Mutations in a nanobody designed against a DUF6504 domain-containing protein

The starting design was a 126-residue nanobody modelled against a DUF6504 domain-containing protein from unclassified Chloroflexota. Every structure, and every gain, loss or neutral effect described here, was computed rather than measured.

Target sequence: MKLFKSHKSVPSREPIRLLALHHGYFPRRFAWRGQNYAIDTVERAWTEVRSGGTVEGYRFRVRCAEGTFELLQEAASKRWYLIRGRAL

Starting design: QVQLVESGGGLVQPGGSLRLSCAASGSDSGPFLMGWYRQAPGKQRELVAHINFFGNTGYADSVKGRFTISRDNAKNTVYLQMNSLKPEDTAVYYCNELAFDLLTGTYRTIKDSDSWGQGTQVTVSS

Predicted structure:
């Protein structure tokens, strides 16, 4: 797959704005749909690889006061997304 | 599910060196954040070193300057180079996947994989 941000109906990747990083790699704060979120814990982080071993992105399961979110940073573009089970 | 296997322990004299390996295998993507723990007899397990996928590292004060954590992402393997070993370093060494608490700046094992391998014994005797 050439582009990591293919938009299928389920799951969806909704663009977000990363507002702060901890030491340049852990997401610390992000904006989504007009609201800012502060991250309390990076509960798990892992790479996503395509067939053949190339890293396509970095996934973060994060806990905020509002709940748990899954974020994705595309490796090539450095763009950030929220991962949702179904598009709204 | 990620399986972690520790190796490279052994018996060494004070001042000696050992290199530990932590091989990760499984059906999932590679873990981003990994750490080495040790447990001496009668003591609690303690985190001695950690590394993220980009190679950023951290160390417990007791090992800083003597231990070096590194990783080979192509092999999904994390290493602990232990130099200038002391009898106090005698322990079973374990690796595990970590979570990070941004509020306290501390590391812990992830909830989903709070299991431990058999570890690898390091013995430093005069």
């Amino acid at each position: 797959m050439k582009l990591f941000k293919s938009h299928k109906s389920v799951p969806s990747r909704e663009p977000i704005r990363l507002l702060a990083l901890h030491h340049g790699y852990f997401p610390r704060r992000f904006a989504w749909r007009g609201q800012n979120y502060a991250i309390d814990t990076v509960e798990r982080a892992w790479t996503e690889v395509r067939s053949g071993g190339t890293v396509e992105g970095y996934r973060f399961r994060v806990r905020c006061a509002e709940g748990t979110f899954e974020l994705l940073q595309e490796a090539a573009s450095k763009r950030w997304y929220l991962i949702r089970g179904r598009a709204l | 599910q990620v399986q972690l296997v520790e190796s490279g322990g052994g018996l060494v004299q004070p001042g000696g060196s050992l290199r530990l390996s932590c091989a990760a295998s499984g059906s999932d993507s590679g873990p981003f954040l990994m750490g080495w723990y040790r447990q001496a007899p009668g003591k609690q397990r303690e985190l001695v070193a950690h590394i993220n996928f980009f190679g950023n590292t951290g160390y417990a004060d007791s090992v800083k300057g003597r231990f070096t954590i590194s990783r080979d992402n192509a092999k999904n393997t994390v290493y602990l180079q232990m130099n200038s070993l002391k009898p106090e370093d005698t322990a079973v060494y374990y690796c595990n996947e970590l979570a990070f608490d941004l509020l306290t700046g501390t590391y812990r094992t992830i909830k989903d994989s709070d299991s431990w391998g058999q570890g690898t014994q390091v013995t430093v005797s005069s």

Numbering is sequential along each chain, not by an antibody scheme. The binder lay along a target strand, with backbone hydrogen bonds from Gly30 and Phe32 (CDR1) to target Thr47 and Ala45, and from Phe100, Leu102 and Leu103 (CDR3) to target Val42 and Asp40. Binder Phe32 and Phe54 (CDR2) met an aromatic patch including target Tyr25 and Tyr58, while binder Glu97 formed a salt bridge with target Arg44. Each trial mutated the working design, meaning the best so far, which changed only where stated.

Trial 1. R108E + I110S altered CDR3, where Arg108 grazed target Thr41 and Ile110 rested on target Arg44. The variant was predicted to perform worse than the working design. Glu108 found no steady partner and Ser110 only brushed the target, so lost nonpolar cover over Arg44 may have contributed.

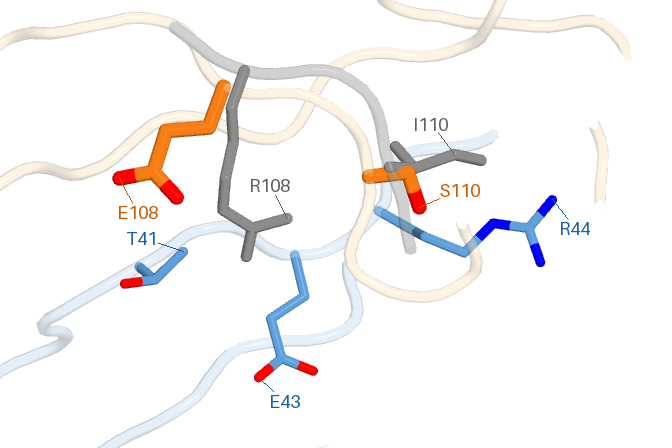
R108E + I110S near target Thr41, Glu43 and Arg44, with old side chains gray, new ones orange and target residues blue. These views use one predicted model apiece and draw its polar contacts as dashes; the text counts only contacts that most of the models share.

Trial 2. Y107A + R108K replaced CDR3 residues that lightly touched target Tyr25 and Thr41, respectively. The variant was a much weaker predicted binder. Ala107 made no stable contact, Lys108 approached target Arg63, and binder Phe32 and Leu33 lost some packing. Charge repulsion or reduced support for the neighbouring loop could have been responsible.

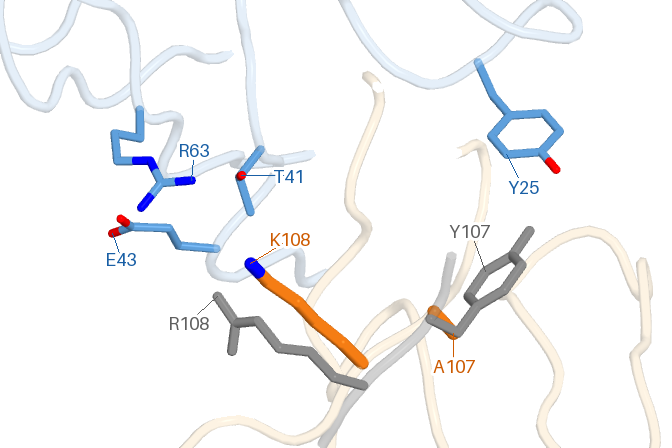
Y107A + R108K with target Tyr25, Thr41, Glu43 and Arg63.

Trial 3. F54W + F100N changed CDR2 Phe54, which lay against target Tyr25 and Tyr58, and CDR3 Phe100, against target His22 and Phe26. The binder bearing them was expected to stick far less well. It could not be placed reliably, so the larger ring at 54 and the missing ring at 100 were both suspects.

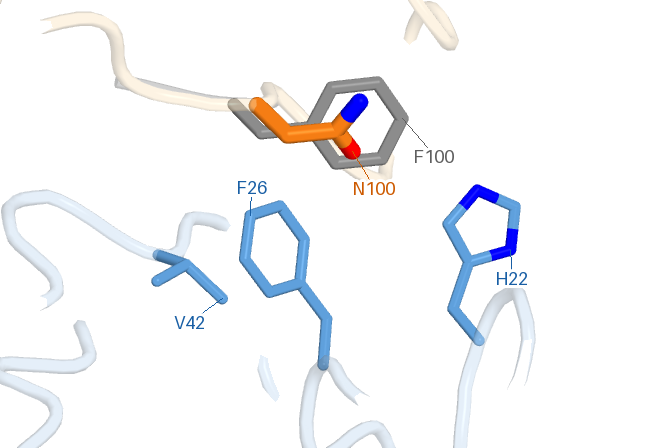
F100N with target His22, Phe26 and Val42.

Trial 4. G30R + F100Y gave a side chain to CDR1 Gly30, backbone-bonded to target Thr47, and a hydroxyl to Phe100, beside target His22 and Phe26. The pair produced a predicted gain in binding and was carried forward. Arg30 reached target Val49, while Tyr100 kept the ring packing and hydrogen-bonded to His22. Either addition could have helped, since both preserved the backbone pairing.

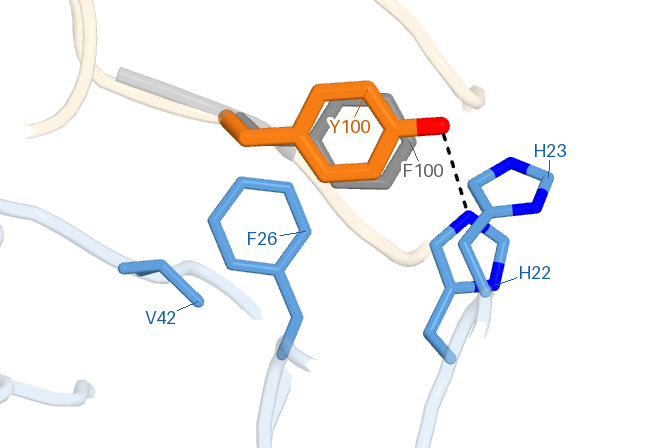
F100Y with target His22, His23, Phe26 and Val42.

Trial 5. S29T + R30M altered CDR1, where Ser29 now touched target Trp46 and hydrogen-bonded to target Glu48, and Arg30 lay on Val49. Predicted performance was far worse than the working design's. Thr29 still met Trp46, but the Glu48 bond and Val49 contact disappeared, plausibly loosening this end of the interface.

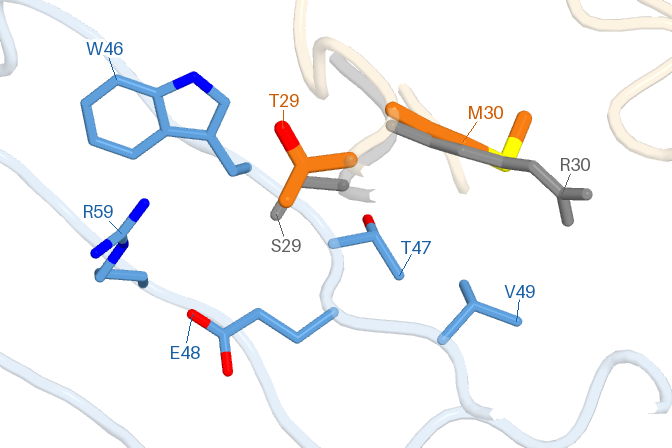
S29T + R30M with target Trp46, Thr47, Glu48 and Val49.

Trial 6. R30D + N56D replaced Arg30, on target Val49, and CDR2 Asn56, which skimmed target Tyr25. The variant was a weaker binder in the model. Asp56 remained peripheral, and Asp30 bonded to target Thr47 but missed Val49, probably because it was too short.

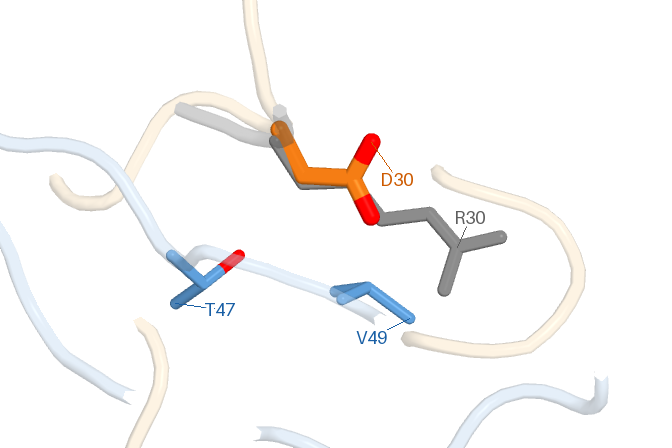
R30D with target Thr47 and Val49.

Trial 7. L33D + E97Q changed CDR1 Leu33, which contacted target Phe26, and CDR3 Glu97, the partner of target Arg44. This binder was predicted to stick much less well. The pose shifted, Asp33 left Phe26, and Gln97 had no lasting contact. A charge is a poor substitute for leucine beside an aromatic ring, and neutral glutamine cannot form a salt bridge, so both may have hurt.

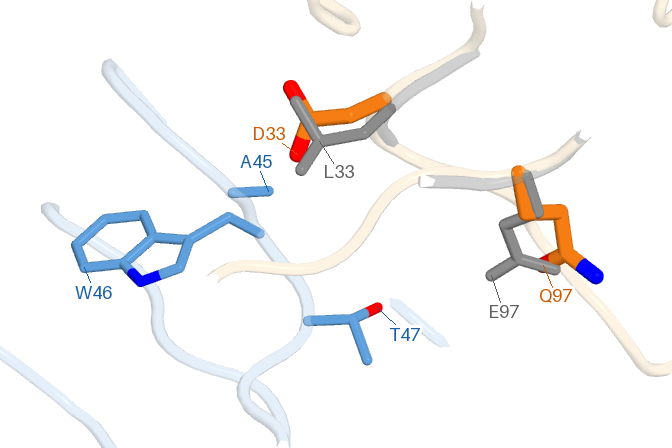
L33D + E97Q with target Ala45, Trp46 and Thr47, the old binder laid onto the new pose.

Trial 8. R30W + F54Q replaced Arg30, on target Val49, and Phe54, on target Tyr25 and Tyr58. The mutations produced a large computed loss in binding. Trp30 missed Val49 despite its bulk, Gln54 retained only Tyr25, and binder Phe32 also lost Tyr58, suggesting a loosened aromatic cluster.

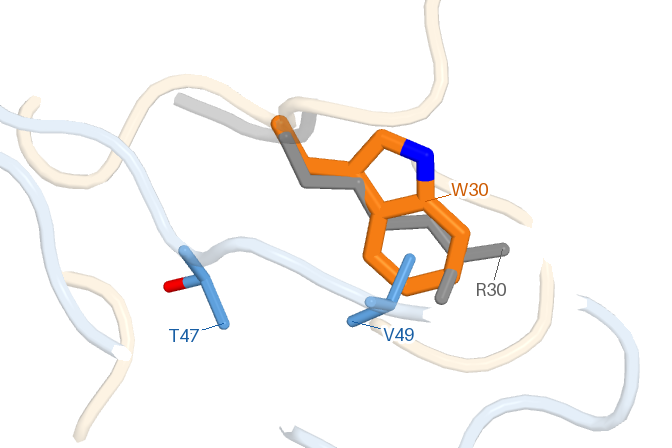
R30W with target Thr47 and Val49.

Trial 9. D101S + T109S altered CDR3, where Asp101 grazed target Asp40 and Thr41, and Thr109 had no steady partner. The variant was predicted to perform on par with the working design, which was retained. The serines were similarly uninvolved, so the original side chains probably contributed little directly.

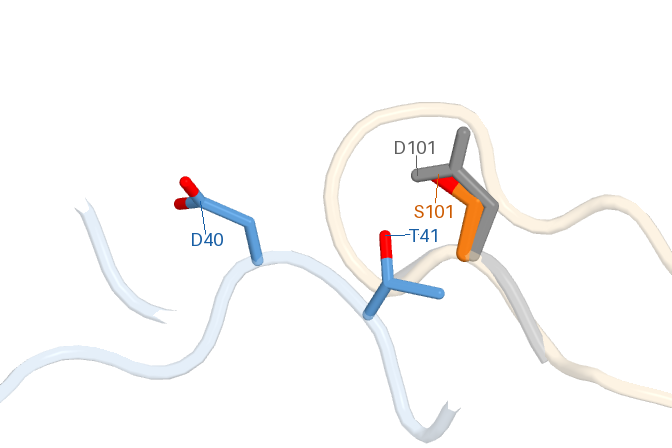
D101S with target Asp40 and Thr41.

Trial 10. S29T + L103F changed Ser29, next to target Trp46 and Glu48, and CDR3 Leu103, which leaned on target Asp40. The variant was a far weaker predicted binder. Both new side chains made only glancing contact, and binder Arg30 lost target Val49. As in trial 5, the Glu48 bond vanished, hinting that branched threonine fitted poorly.

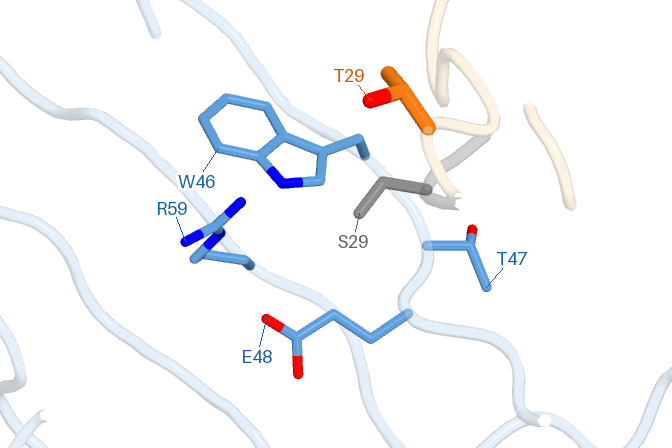
S29T with target Trp46, Thr47, Glu48 and Arg59.

Trial 11. S29P + N52I replaced Ser29, by target Trp46 and Glu48, and CDR2 Asn52, which touched and hydrogen-bonded to target Tyr25. This binder was expected to stick better and became the working design. The hydrogen bonds went, but Pro29 kept Trp46, Ile52 spanned target Tyr25 and Phe26, and binder Phe32 gained target Phe60. A stiffer CDR1, fuller hydrophobic packing or both may have outweighed the lost bonds.

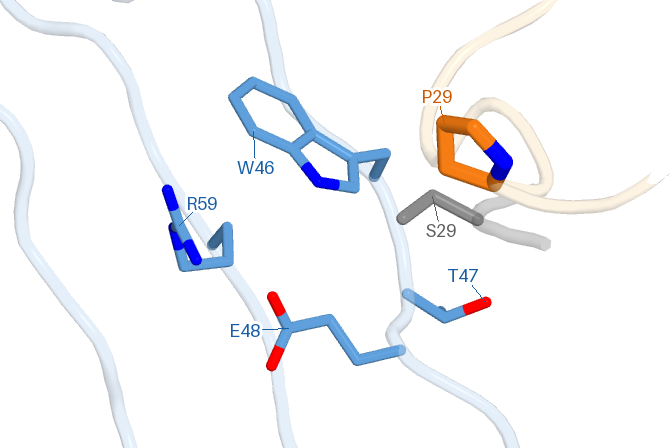
S29P with target Trp46, Thr47, Glu48 and Arg59.

Trial 12. I52L + L102I swapped isomers at Ile52, on target Tyr25 and Phe26, and CDR3 Leu102, on target His22, Arg28, Ile39 and Asp40. The swaps produced a large predicted loss in binding. Leu52 kept its partners, Ile102 traded Asp40 packing for target Val42, and binder Phe32 lost target Phe60. These modest changes did not explain so large a drop.

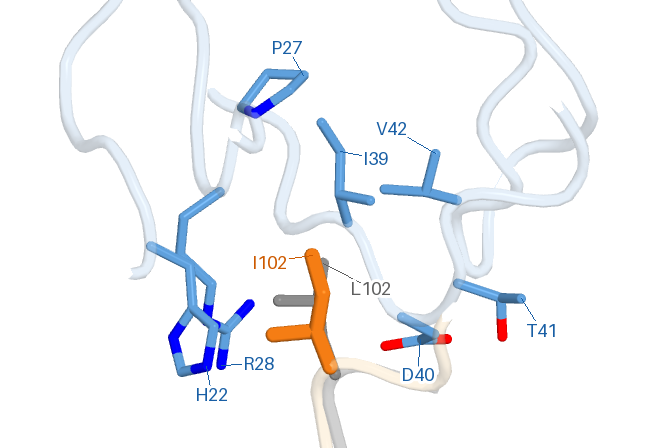
L102I with target His22, Arg28, Ile39, Asp40 and Val42.

Trial 13. R30I + Y100Q changed Arg30, on target Val49, and Tyr100, on target His22 and Phe26. The variant performed far worse computationally. No reliable binding position emerged, as in trial 3, which had also replaced the ring at 100 with an amide, although Ile30 may have shared the blame.

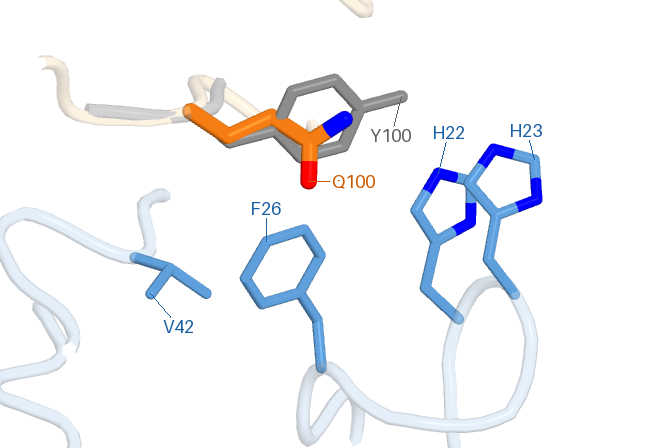
Y100Q with target His22, His23, Phe26 and Val42.

Trial 14. P29S + Y100D reverted Pro29, on target Trp46, and replaced Tyr100, by target His22 and Phe26. The variant was predicted to be a much weaker binder, and its placement was uncertain. Because serine had been accommodated at 29 earlier, the likelier cause was a short, charged side chain facing Phe26.

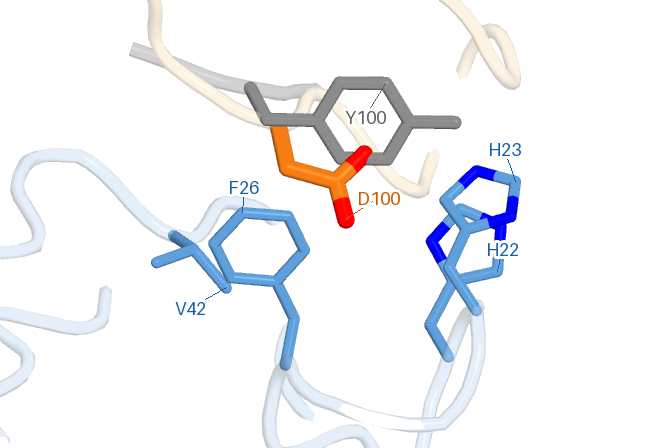
Y100D with target His22, His23, Phe26 and Val42.

Trial 15. F54M + I110E replaced Phe54, on target Tyr25 and Tyr58, and Ile110, on target Arg44. The resulting binder was modelled as sticking less well. Met54 made no steady contact, and binder Phe32 lost target Tyr25 and Phe26. Glu110 settled beside target Glu43 instead of pairing with Arg44, probably adding repulsion.

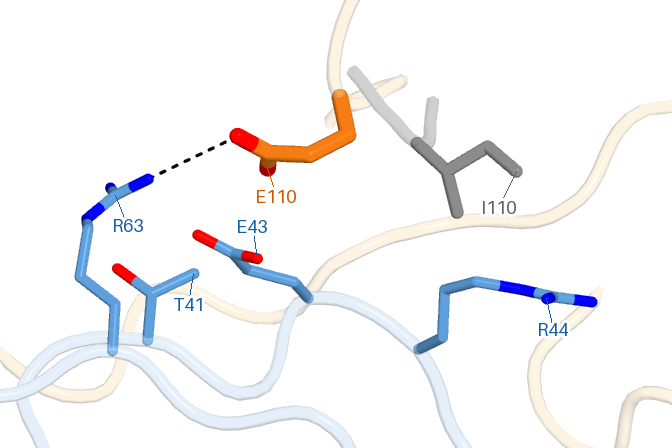
I110E with target Thr41, Glu43, Arg44 and Arg63.

Trial 16. A99L + D101N altered CDR3, where Ala99 sat against target Glu43 and Asp101 brushed target Asp40 and Thr41. They produced a large computed loss in binding. Both positions kept their partners, though binder Phe32 lost target Phe60. Since 101 had tolerated serine, crowding by Leu99 was plausible, but the contacts did not establish it.

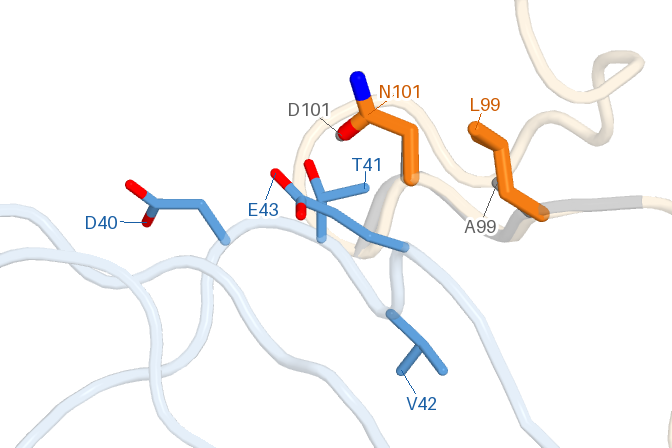
A99L + D101N with target Asp40, Thr41, Val42 and Glu43.

Trial 17. E97W + Y100L changed Glu97, salt-bridged to target Arg44, and Tyr100, hydrogen-bonded to target His22. The variant was predicted to perform worse. Trp97 lay on target Arg44 and Trp46, and Leu100 on target Phe26 and Val42. This packing apparently did not make up for losing the salt bridge, the His22 interaction and some of binder Phe32's aromatic contacts.

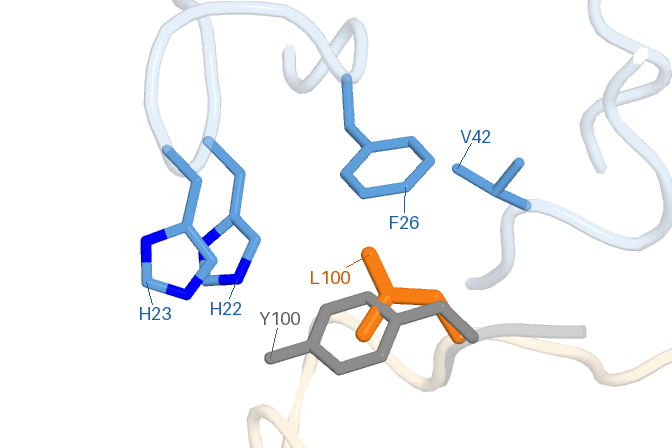
Y100L with target His22, His23, Phe26 and Val42.

Trial 18. R30Q + Y100R replaced Arg30, on target Val49, and Tyr100, on target His22 and Phe26. The variant was a much weaker binder in the model. Gln30 hydrogen-bonded to target Thr47 but missed Val49. Arg100 hydrogen-bonded to His22 without packing against it, suggesting that this bond could not substitute for a ring.

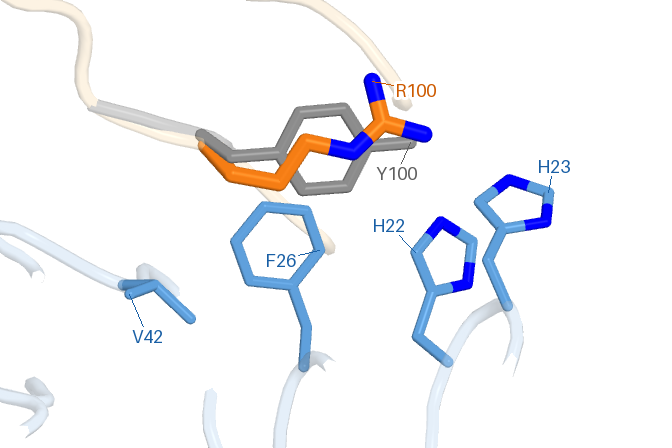
Y100R with target His22, His23, Phe26 and Val42.

Trial 19. Y100L + L102H changed the CDR3 residues that shared target His22, with Leu102 also covering target Ile39. This binder was expected to stick far less well. Leu100 lost His22, while His102 kept leucine's partners and added hydrogen bonds to His22 and the backbone of target Pro27. The missing ring at 100, or the cost of burying polar histidine, may have outweighed these gains.

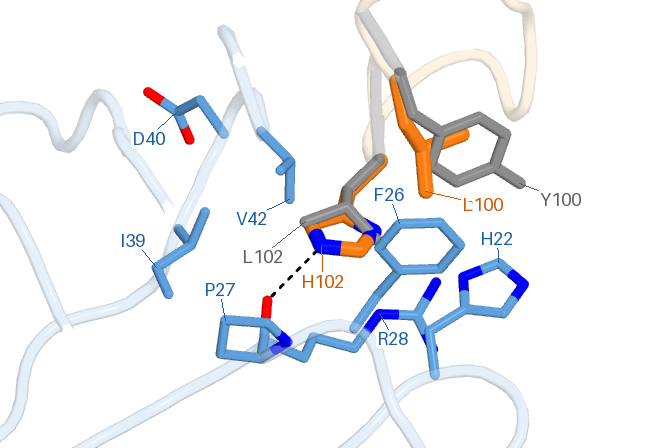
Y100L + L102H with target His22, Phe26, Pro27, Arg28 and Ile39.

The best design came from trial 11 and carried S29P + G30R + N52I + F100Y. It was predicted to bind better than the starting design, with a confidently modelled interface.

Final design: QVQLVESGGGLVQPGGSLRLSCAASGSDPRPFLMGWYRQAPGKQRELVAHIIFFGNTGYADSVKGRFTISRDNAKNTVYLQMNSLKPEDTAVYYCNELAYDLLTGTYRTIKDSDSWGQGTQVTVSS

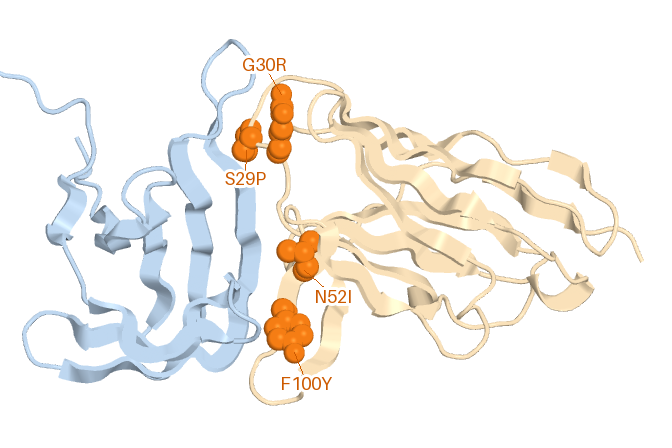
The final complex, with the target pale blue, the binder pale orange and side chains that differ from the start as orange spheres.

The predictions favored backbone pairing along target Asp40 to Thr47, flanked by hydrophobic packing, although paired mutations left individual contributions uncertain. Binder position 100 was best served by a ring against target His22 and Phe26, with tyrosine adding a hydrogen bond. Binder Phe32, Ile52, Phe53 and Phe54 covered the aromatic patch of target Tyr25, Phe26 and Tyr58. The favored design also placed Pro29 on target Trp46, long Arg30 on Val49, acidic Glu97 and nonpolar Ile110 on Arg44, small Ala99 by Glu43, and Leu102 by Ile39. Binder positions 101 and 109 tolerated serine.

The predictions argued against nonaromatic residues at binder position 100, especially asparagine, glutamine and aspartate. They also disfavored variants that replaced Phe54 or Leu102, removed the Glu97 salt bridge, put threonine at 29, or placed an acid beside target Glu43.